The target is a DUF4440 domain-containing protein from Longimonas.

Target sequence: MVPCHVHLRNNRFQSNIPSMRNRTHQAAWMLLLLILATGAAPSTTRAQDSSEAVEAVRNAEEEMRQAIVEGDLQTLEQLWQPDFIVNAPRNVVVPNRQAVLEVFQAGIASYSHYAQTRDTIRVQGNRAVVMGSESVRPDGNEAPHAGQTVHRRYTHVWEATDEGWRLAVRHAHIAQVEMD

Starting minibinder: MLTREEKLKLVRLARKIKEAGDRDPFEVIDENDELDDDLKEEAKKYVKAGGKDGLKKHLGNFEFF

A model of the two together, with the target as the first chain:
Amino acid sequence: MVPCHVHLRNNRFQSNIPSMRNRTHQAAWMLLLLILATGAAPSTTRAQDSSEAVEAVRNAEEEMRQAIVEGDLQTLEQLWQPDFIVNAPRNVVVPNRQAVLEVFQAGIASYSHYAQTRDTIRVQGNRAVVMGSESVRPDGNEAPHAGQTVHRRYTHVWEATDEGWRLAVRHAHIAQVEMD
Amino acid sequence: MLTREEKLKLVRLARKIKEAGDRDPFEVIDENDELDDDLKEEAKKYVKAGGKDGLKKHLGNFEFF
């Protein structure tokens, strides 16, 4: 049973969204509206519309980058989930937010320069995946790359929460260390 | 040679040495209740080599972030 409606999928649907809600798209849109209107709790963890969510995640990424350079551990704690986990470049997993904060509190992770390029931000439901690169300059003279620029690739997984987007997962690997 | 858990214990110790200010870092290592004697001797090796910041500088080699 395949009733054919040639004018249901034309530009009129895009230019006249309200009329699509009345008959043929009504079942699909009514189900969408009903699902939203049945008060399945408007999930405060539900991501906003895709473009707004992408910009919110981009802003969270930039807030994190700035907090790292500034050593603003309070902001980092607010941006990270309690179970935030880091799959780190030298074959170690840092298993939760407190352990990651301790790495920064000890001064082991400390940077005079931290720049990021975000190649992809993809939001799906209450999760966002960011993939990009970063160029960093670690502090300290005796770390393996102290005073050098280190280029890393990274993946971040953010989760939407009542308090905004919070980072759940970081993976990073070293792609290049610049010779000076 | 160091396990993940041993690395994380050393991170916590490095934080404690930093927070202890002017205290002798060897005393901070000796009073630690997480590390066994072998790991304490490992930490002391780094402090002997690099001073108060020696453990922190060595732990930078693990690239925790």
């Amino acid at each position: 049973m395949v009733p054919c409606h040639v004018h249901l999928r034309n530009n009129r649907f895009q230019s006249n969204i309200p009329s699509m809600r009345n008959r043929t798209h009504q079942a699909a849109w009514m189900l969408l509206l009903l699902i939203l209107a049945t008060g399945a709790a408007p999930s405060t963890t539900r991501a906003q519309d895709s473009s707004e969510a992408v910009e919110a995640v981009r802003n969270a990424e930039e807030e994190m980058r700035q907090a790292i350079v500034e050593g603003d551990l309070q902001t980092l704690e607010q941006l990270w989930q309690p179970d935030f986990i880091v799959n780190a470049p030298r074959n170690v997993v840092v298993p939760n937010r407190q352990a990651v904060l301790e790495v920064f509190q000890a001064g082991i992770a400390s940077y005079s320069h931290y720049a990021q390029t975000r190649d992809t931000i993809r939001v799906q439901g209450n999760r966002a995946v960011v993939m990009g690169s970063e160029s960093v300059r670690p502090d300290g003279n005796e770390a393996p790359h102290a005073g050098q620029t280190v280029h890393r690739r990274y993946t971040h997984v953010w989760e939407a929460t009542d308090e905004g987007w919070r980072l759940a997962v970081r993976h990073a690997h070293i792609a290049q260390v610049e010779m000076d | 040679m160091l396990t993940r858990e041993e690395k994380l214990k050393l991170v916590r110790l490095a934080r404690k040495i930093k927070e202890a200010g002017d205290r002798d870092p060897f005393e901070v290592i000796d009073e630690n209740d997480e590390l066994d004697d072998d790991l304490k001797e490992e930490a002391k090796k780094y402090v002997k080599a690099g001073g108060k910041d020696g453990l922190k500088k060595h732990l930078g080699n693990f690239e925790f972030f």

All structures and binding effects described here are computed, not measured.

In the first trial, swapping in R4→Q + F62→Y is predicted to leave binding about where it was. R4, in the binder's first helix, rests against target V93, whereas glutamine leans on V92 and hydrogen-bonds to the backbone of N91 and V93. At binder position 62, in helix 4, either ring only grazes target R90 and V92. The new hydrogen bonds bring no evident net gain, and the starting design remains the parent sequence.

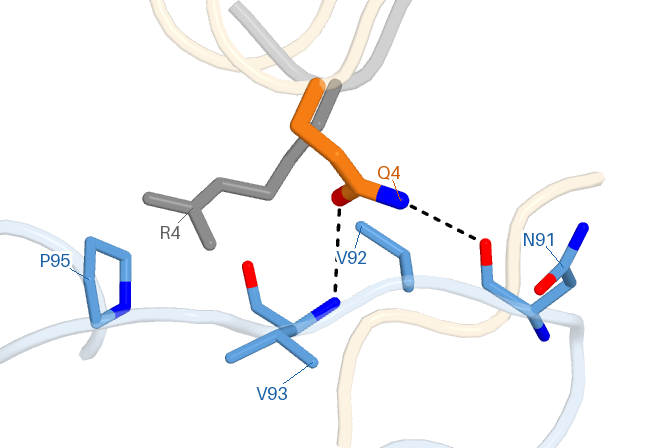
R4→Q beside target N91, V92, V93 and P95, with the old side chain gray, the new one orange and target residues blue. Only one of the repeated predictions is pictured each time, with dashes for its possible hydrogen bonds; only those that persist from model to model count as bonds in the text.

The second trial, R4→A + R12→H, pushes predicted binding downward. Alanine gives up target V93 and scarcely reaches V92. Further along helix 1, histidine stays against target E102 and hydrogen-bonds to it, but is unlikely to carry arginine's positive charge. Either the shorter reach or the lost charge could be responsible, and neither substitution is kept.

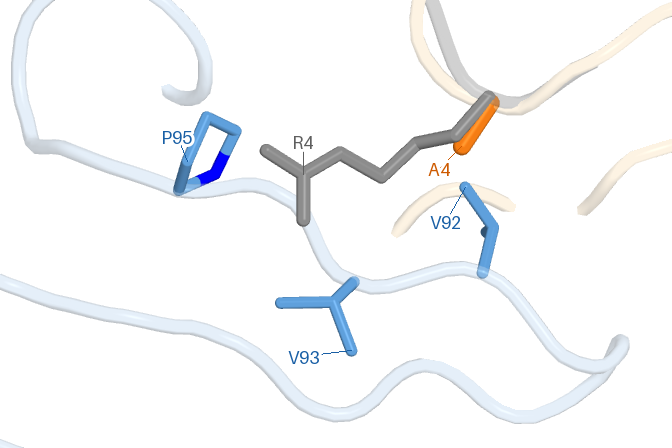
R4→A with target V92, V93 and P95.

With K56→M + F62→R in the third trial, modelled binding suffers badly. Binder K56, in helix 4, lies across target G107 and I108, and methionine removes its charge. Arginine puts a charge at position 62, near target R90, where repulsion is conceivable. The variant cannot be placed reliably on the target, so these remain guesses, and the pair is dropped.

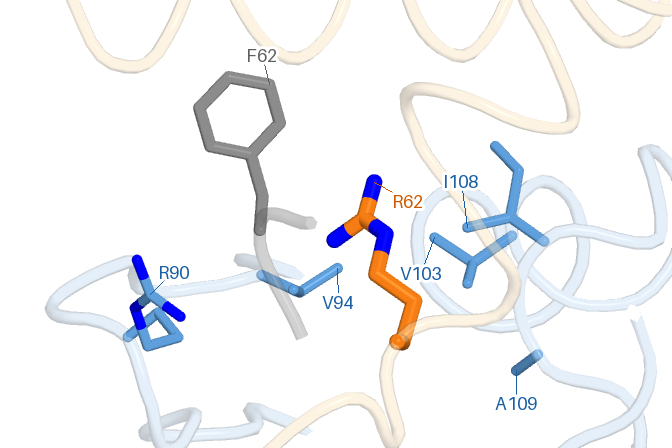
F62→R overlaid on the parent's pose, with target R90, V94, V103, I108 and A109.

The fourth trial's R4→Y + K56→A variant is predicted to bind far less strongly. Tyrosine keeps the contact with target V93 and adds a hydrogen bond to its backbone. Alanine, though, only brushes target A106, I108 and N141, where lysine sat against G107 and I108. Nearby, binder R15 comes away from A106, and binder K18 loses its hydrogen bond to the Q105 backbone. I suspect K56 helps seat this side of the binder, although it is not changed alone. The parent sequence stands.

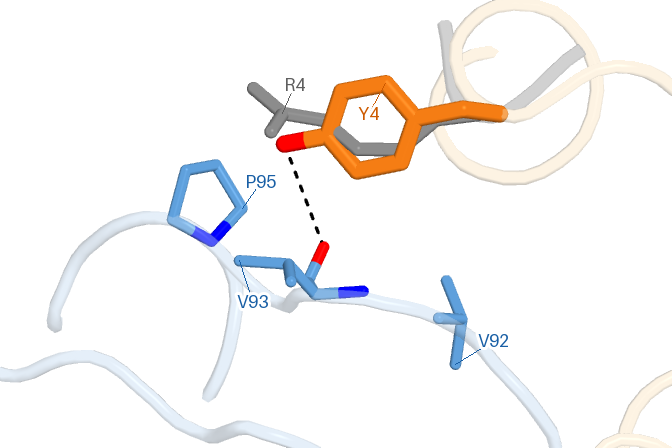
R4→Y with target V92, V93 and P95.

Swapping in F64→G for the fifth trial leaves a much weaker predicted binder, with no dependable bound structure. F64, in the binder's C-terminal loop, covers a hydrophobic patch made of target V92, V94, V103 and I108. Glycine offers that patch no side chain and also makes the backbone more flexible, both plausible costs. The phenylalanine stays.

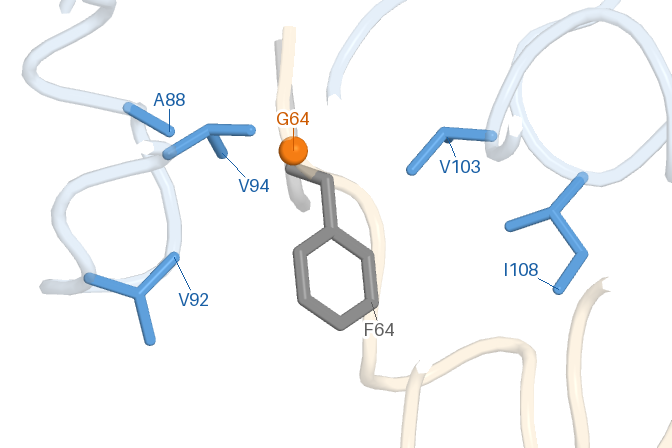
F64→G with target A88, V92, V94, V103 and I108.

In the sixth trial, K18→R + G60→K pushes computed binding upward. Arginine does what lysine did in helix 1, hydrogen-bonding to the backbone of target Q105 and resting on A106. The visible change is in helix 4, where G60 hardly met target I108 and P144. K60 lies along I108 and E142, hydrogen-bonds to the backbone of G107 and I108, and forms a salt bridge with E142. Binder K56 now pairs with E142 too, and R15 settles against target E102.

Lysine suits a site like this, with a hydrocarbon stem for the isoleucine and a charged tip for the glutamate. That makes K60 the likelier contributor, but the two substitutions are not separated. Both go into the new parent sequence.

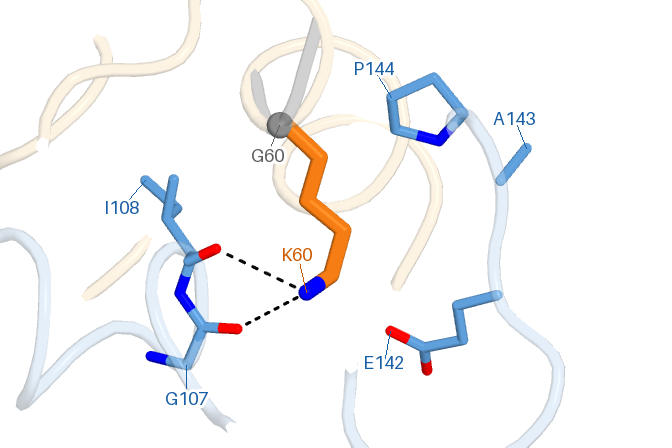
G60→K with target G107, I108, E142, A143 and P144.

For E6→D + K57→Y, the seventh trial, predicted binding falls sharply, and no trustworthy placement emerges. Neither binder E6, in helix 1, nor K57, in helix 4, touches the target consistently in the parent, although K57 lay against target E142 in the starting design. The contacts do not explain the loss, and the pair is discarded.

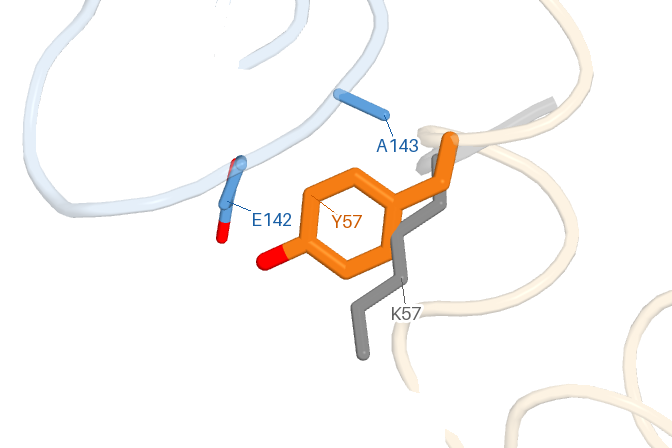
K57→Y overlaid on the parent's pose, with target E142 and A143.

The eighth trial's N32→A + K57→Y variant is likewise expected to bind far less strongly, and its position on the target is uncertain. N32 sits in a binder loop with no lasting target contact. K57→Y is common to this trial and the previous one, so it is the natural suspect, perhaps because it trades a positive charge for a bulky ring near target E142. It is never tried alone, however. The parent is unchanged.

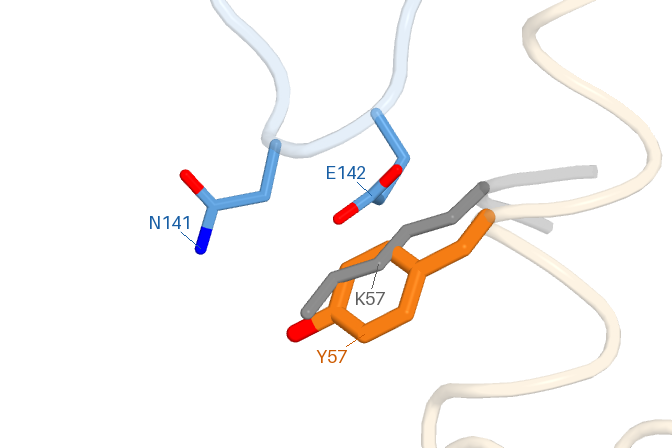
K57→Y with target N141 and E142.

Swapping in K16→D in the ninth trial gives a stronger predicted binder. Neither lysine nor aspartate at this helix 1 position makes a steady contact with the target, so the effect appears indirect. Binder R12 and R15 each gain a salt bridge to target E102 relative to the parent. Replacing a positive charge with a negative one may ease repulsion along this very basic helix and help the arginines settle toward E102. D16 is carried into the parent sequence.

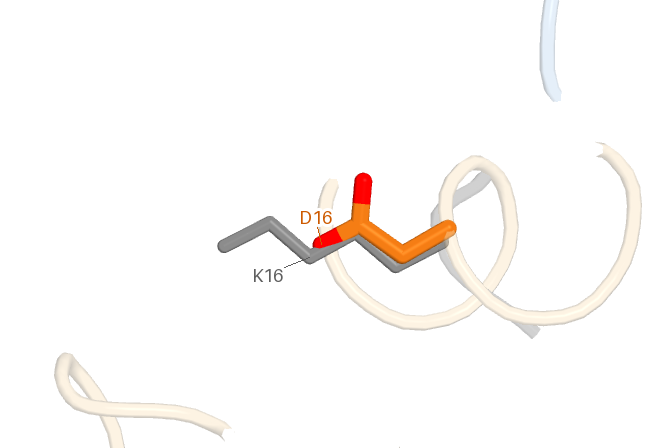
K16→D, with no target residue close enough to be drawn.

The tenth trial, R4→Q + A49→K, moves modelled binding essentially nowhere. Glutamine again exchanges arginine's packing on target V93 for contact with V92 and hydrogen bonds to the N91 and V93 backbone. Binder position 49, in helix 3, has no consistent target contact with either side chain. Glutamine thus looks acceptable at position 4 in both pairings, but the parent is retained.

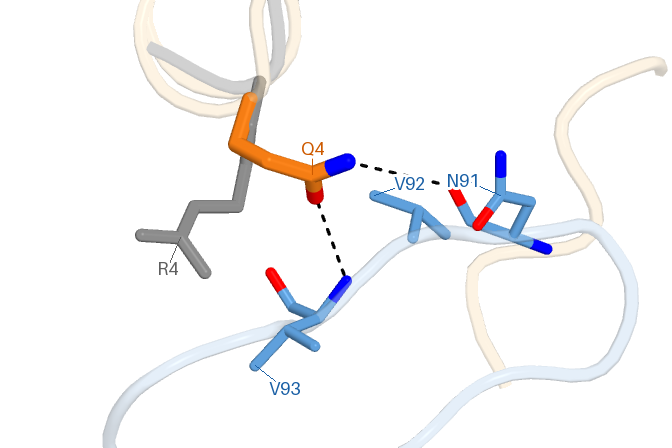
R4→Q with target N91, V92 and V93.

With F65→I in the eleventh trial, predicted binding suffers. F65, the binder's terminal residue, occupies a largely hydrophobic pocket lined by target I68, W80, V86, V100, F104, Y114 and R170, and its backbone hydrogen-bonds to R170. Isoleucine keeps only F104 and R170, and the hydrogen bond shifts to target R152. Binder E63 also slips off target I174 and rests on H145. A short, branched side chain apparently cannot fill the pocket, so F65 is kept.

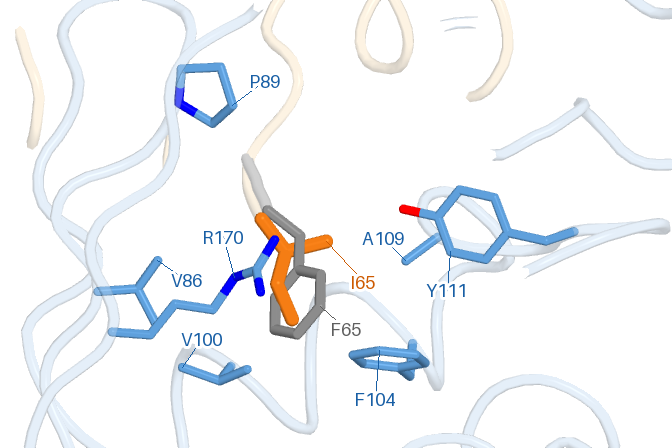
F65→I with target V86, P89, V100, F104, A109, Y111 and R170.

The twelfth trial's F65→M variant is predicted to bind less strongly as well. Methionine is longer and more flexible than isoleucine, and the backbone hydrogen bond to target R170 survives. Its packing is still confined to F104 and R170, which suggests that the hydrogen bond cannot make up for leaving the rest of the pocket unfilled. It is not adopted.

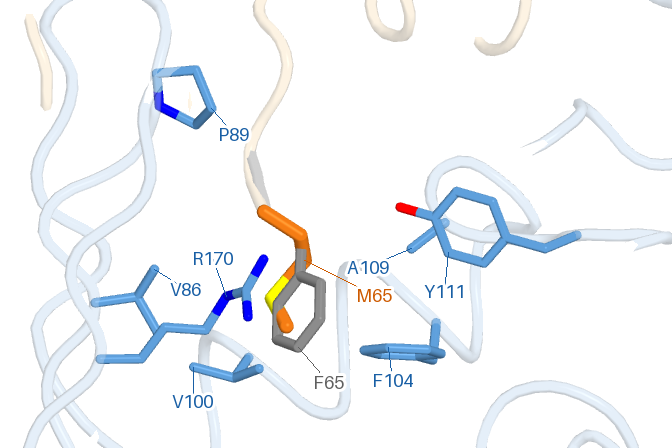
F65→M with target V86, P89, V100, F104, A109, Y111 and R170.

Swapping in E63→A for the thirteenth trial leaves a far weaker binder in the prediction, one with no well-defined placement. In the parent, E63 of the terminal loop lies against target P89, R90 and I174 and hydrogen-bonds to H145. Alanine has neither the length nor the carboxylate for this. The glutamate may help hold the tail so that both phenylalanines sit properly, and it stays.

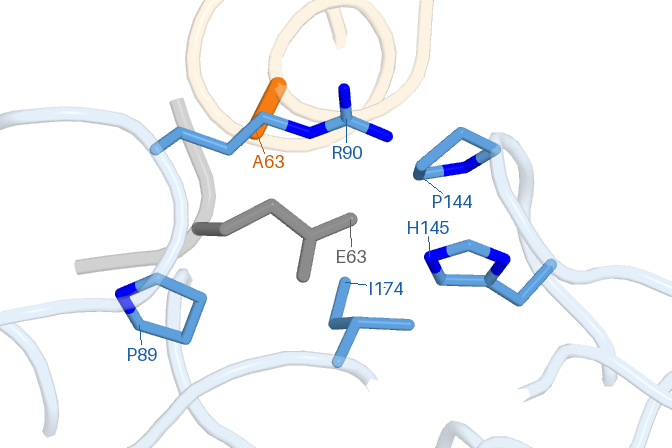
E63→A overlaid on the parent's pose, with target P89, R90, P144, H145 and I174.

In the fourteenth trial, E19→L + F64→L pushes expected binding downward. Binder E19, in helix 1, only skims target Q105, and leucine there makes no steady contact. L64 still covers target V92, V94 and V103 but no longer reaches I108. Binder K57 picks up target E142, evidently without compensating. Poorer coverage of the hydrophobic patch would fit the glycine result, although E19→L may share the cost. The parent stands.

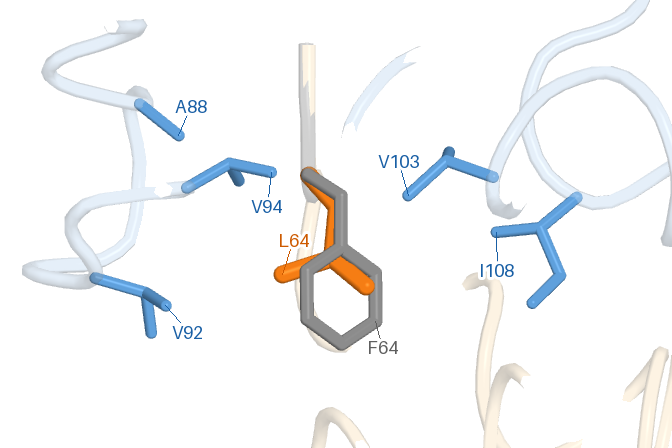
F64→L with target A88, V92, V94, V103 and I108.

For E19→D + E63→D, the fifteenth trial, computed binding declines. D19 loses the faint contact with target Q105. D63 keeps its charge and stays against target P89 and R90, but, being a methylene shorter, loses both I174 and the hydrogen bond to H145. Reach therefore seems to matter at position 63, with the caveat that position 19 changes too. Neither substitution is kept.

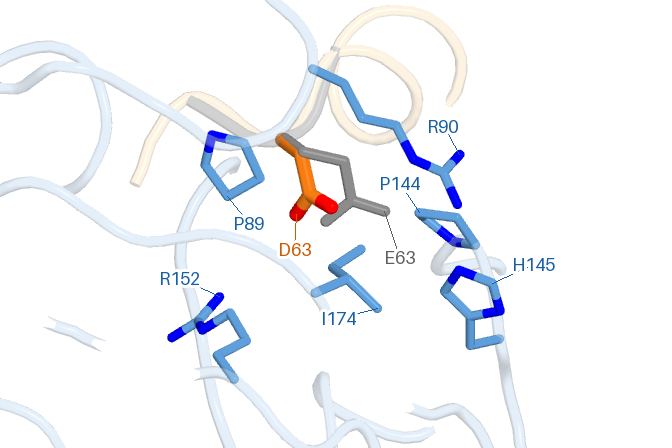
E63→D with target P89, R90, P144, H145, R152 and I174.

The sixteenth trial's R18→D + F64→I variant is predicted to bind much less strongly. Aspartate loses the hydrogen bond to the target's Q105 backbone and only grazes A106, while isoleucine retains just V103 of the hydrophobic patch. Binder K56 leaves I108, and both K56 and K60 lose their salt bridges to E142. New contacts, from binder K7 to V92, R15 to Q105 and K57 to E142, do not rescue it. The interface seems to shift broadly, and the cost cannot be assigned to either substitution. Both are dropped.

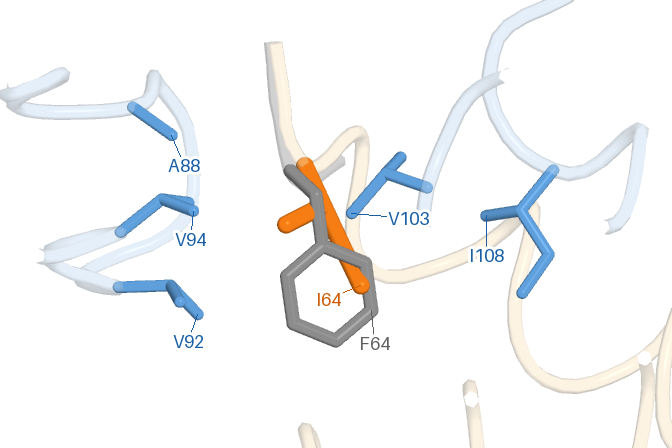
F64→I with target A88, V92, V94, V103 and I108.

Swapping in F65→L in the seventeenth trial gives a weaker predicted binder. Leucine keeps target F104, R170 and the backbone hydrogen bond, and adds Y111, but loses I68, W80, V86, V100 and Y114. As with isoleucine and methionine, hydrophobicity alone appears insufficient without the broad, flat ring. The parent keeps F65.

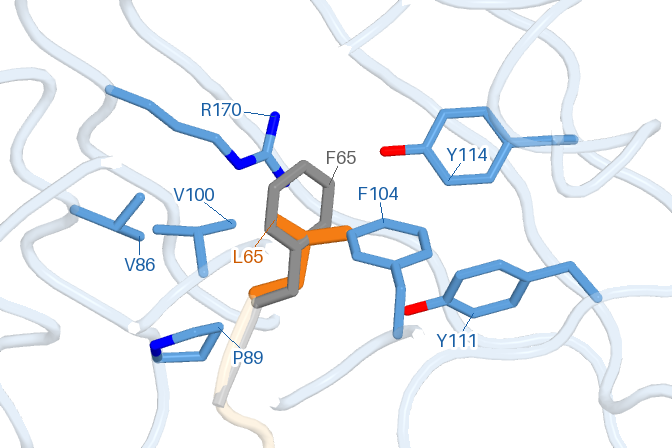
F65→L with target V86, P89, V100, F104, Y111, Y114 and R170.

The best design overall carries K16→D + K18→R + G60→K. It is predicted to bind far better than the starting design, and its interface is modelled with confidence.

Final sequence: MLTREEKLKLVRLARDIREAGDRDPFEVIDENDELDDDLKEEAKKYVKAGGKDGLKKHLKNFEFF

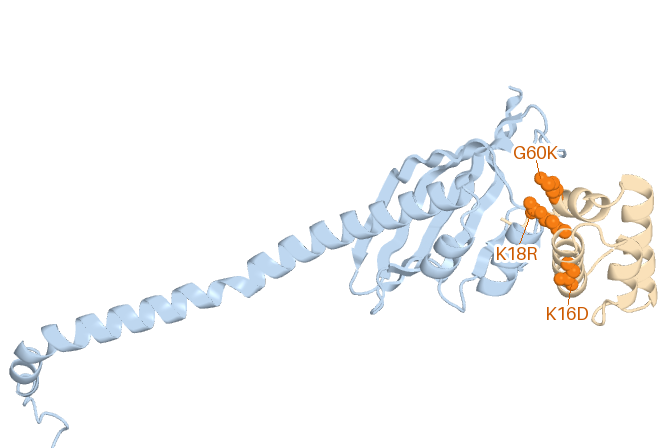
The whole final complex, with the target pale blue, the binder pale orange and the side chains that differ from the start as orange spheres.

Against this target, the predictions most clearly favor keeping the binder's tail: a glutamate at 63 long enough to reach target H145 and I174, a phenylalanine at 64 spanning V92, V94, V103 and I108, and a phenylalanine at 65 filling the pocket around W80, F104 and Y114. Shortening these side chains or replacing the rings with aliphatic groups is disfavored in every variant tried.

Around that anchor, they favor long, positively charged side chains. Binder K56 and K60 lie over target I108 and pair with E142, R12 and R15 pair with E102, and position 18, as lysine or arginine, reaches the Q105 backbone. Binder L8, V11 and L59 add hydrophobic packing on target P95, V103 and I108, though none is varied. Aspartate is preferred to lysine at binder position 16, away from direct contact, and position 4 appears to accept glutamine. On the less certain evidence of paired substitutions, the predictions argue against removing the lysine at 56, placing tyrosine at 57 or putting an acid at 18.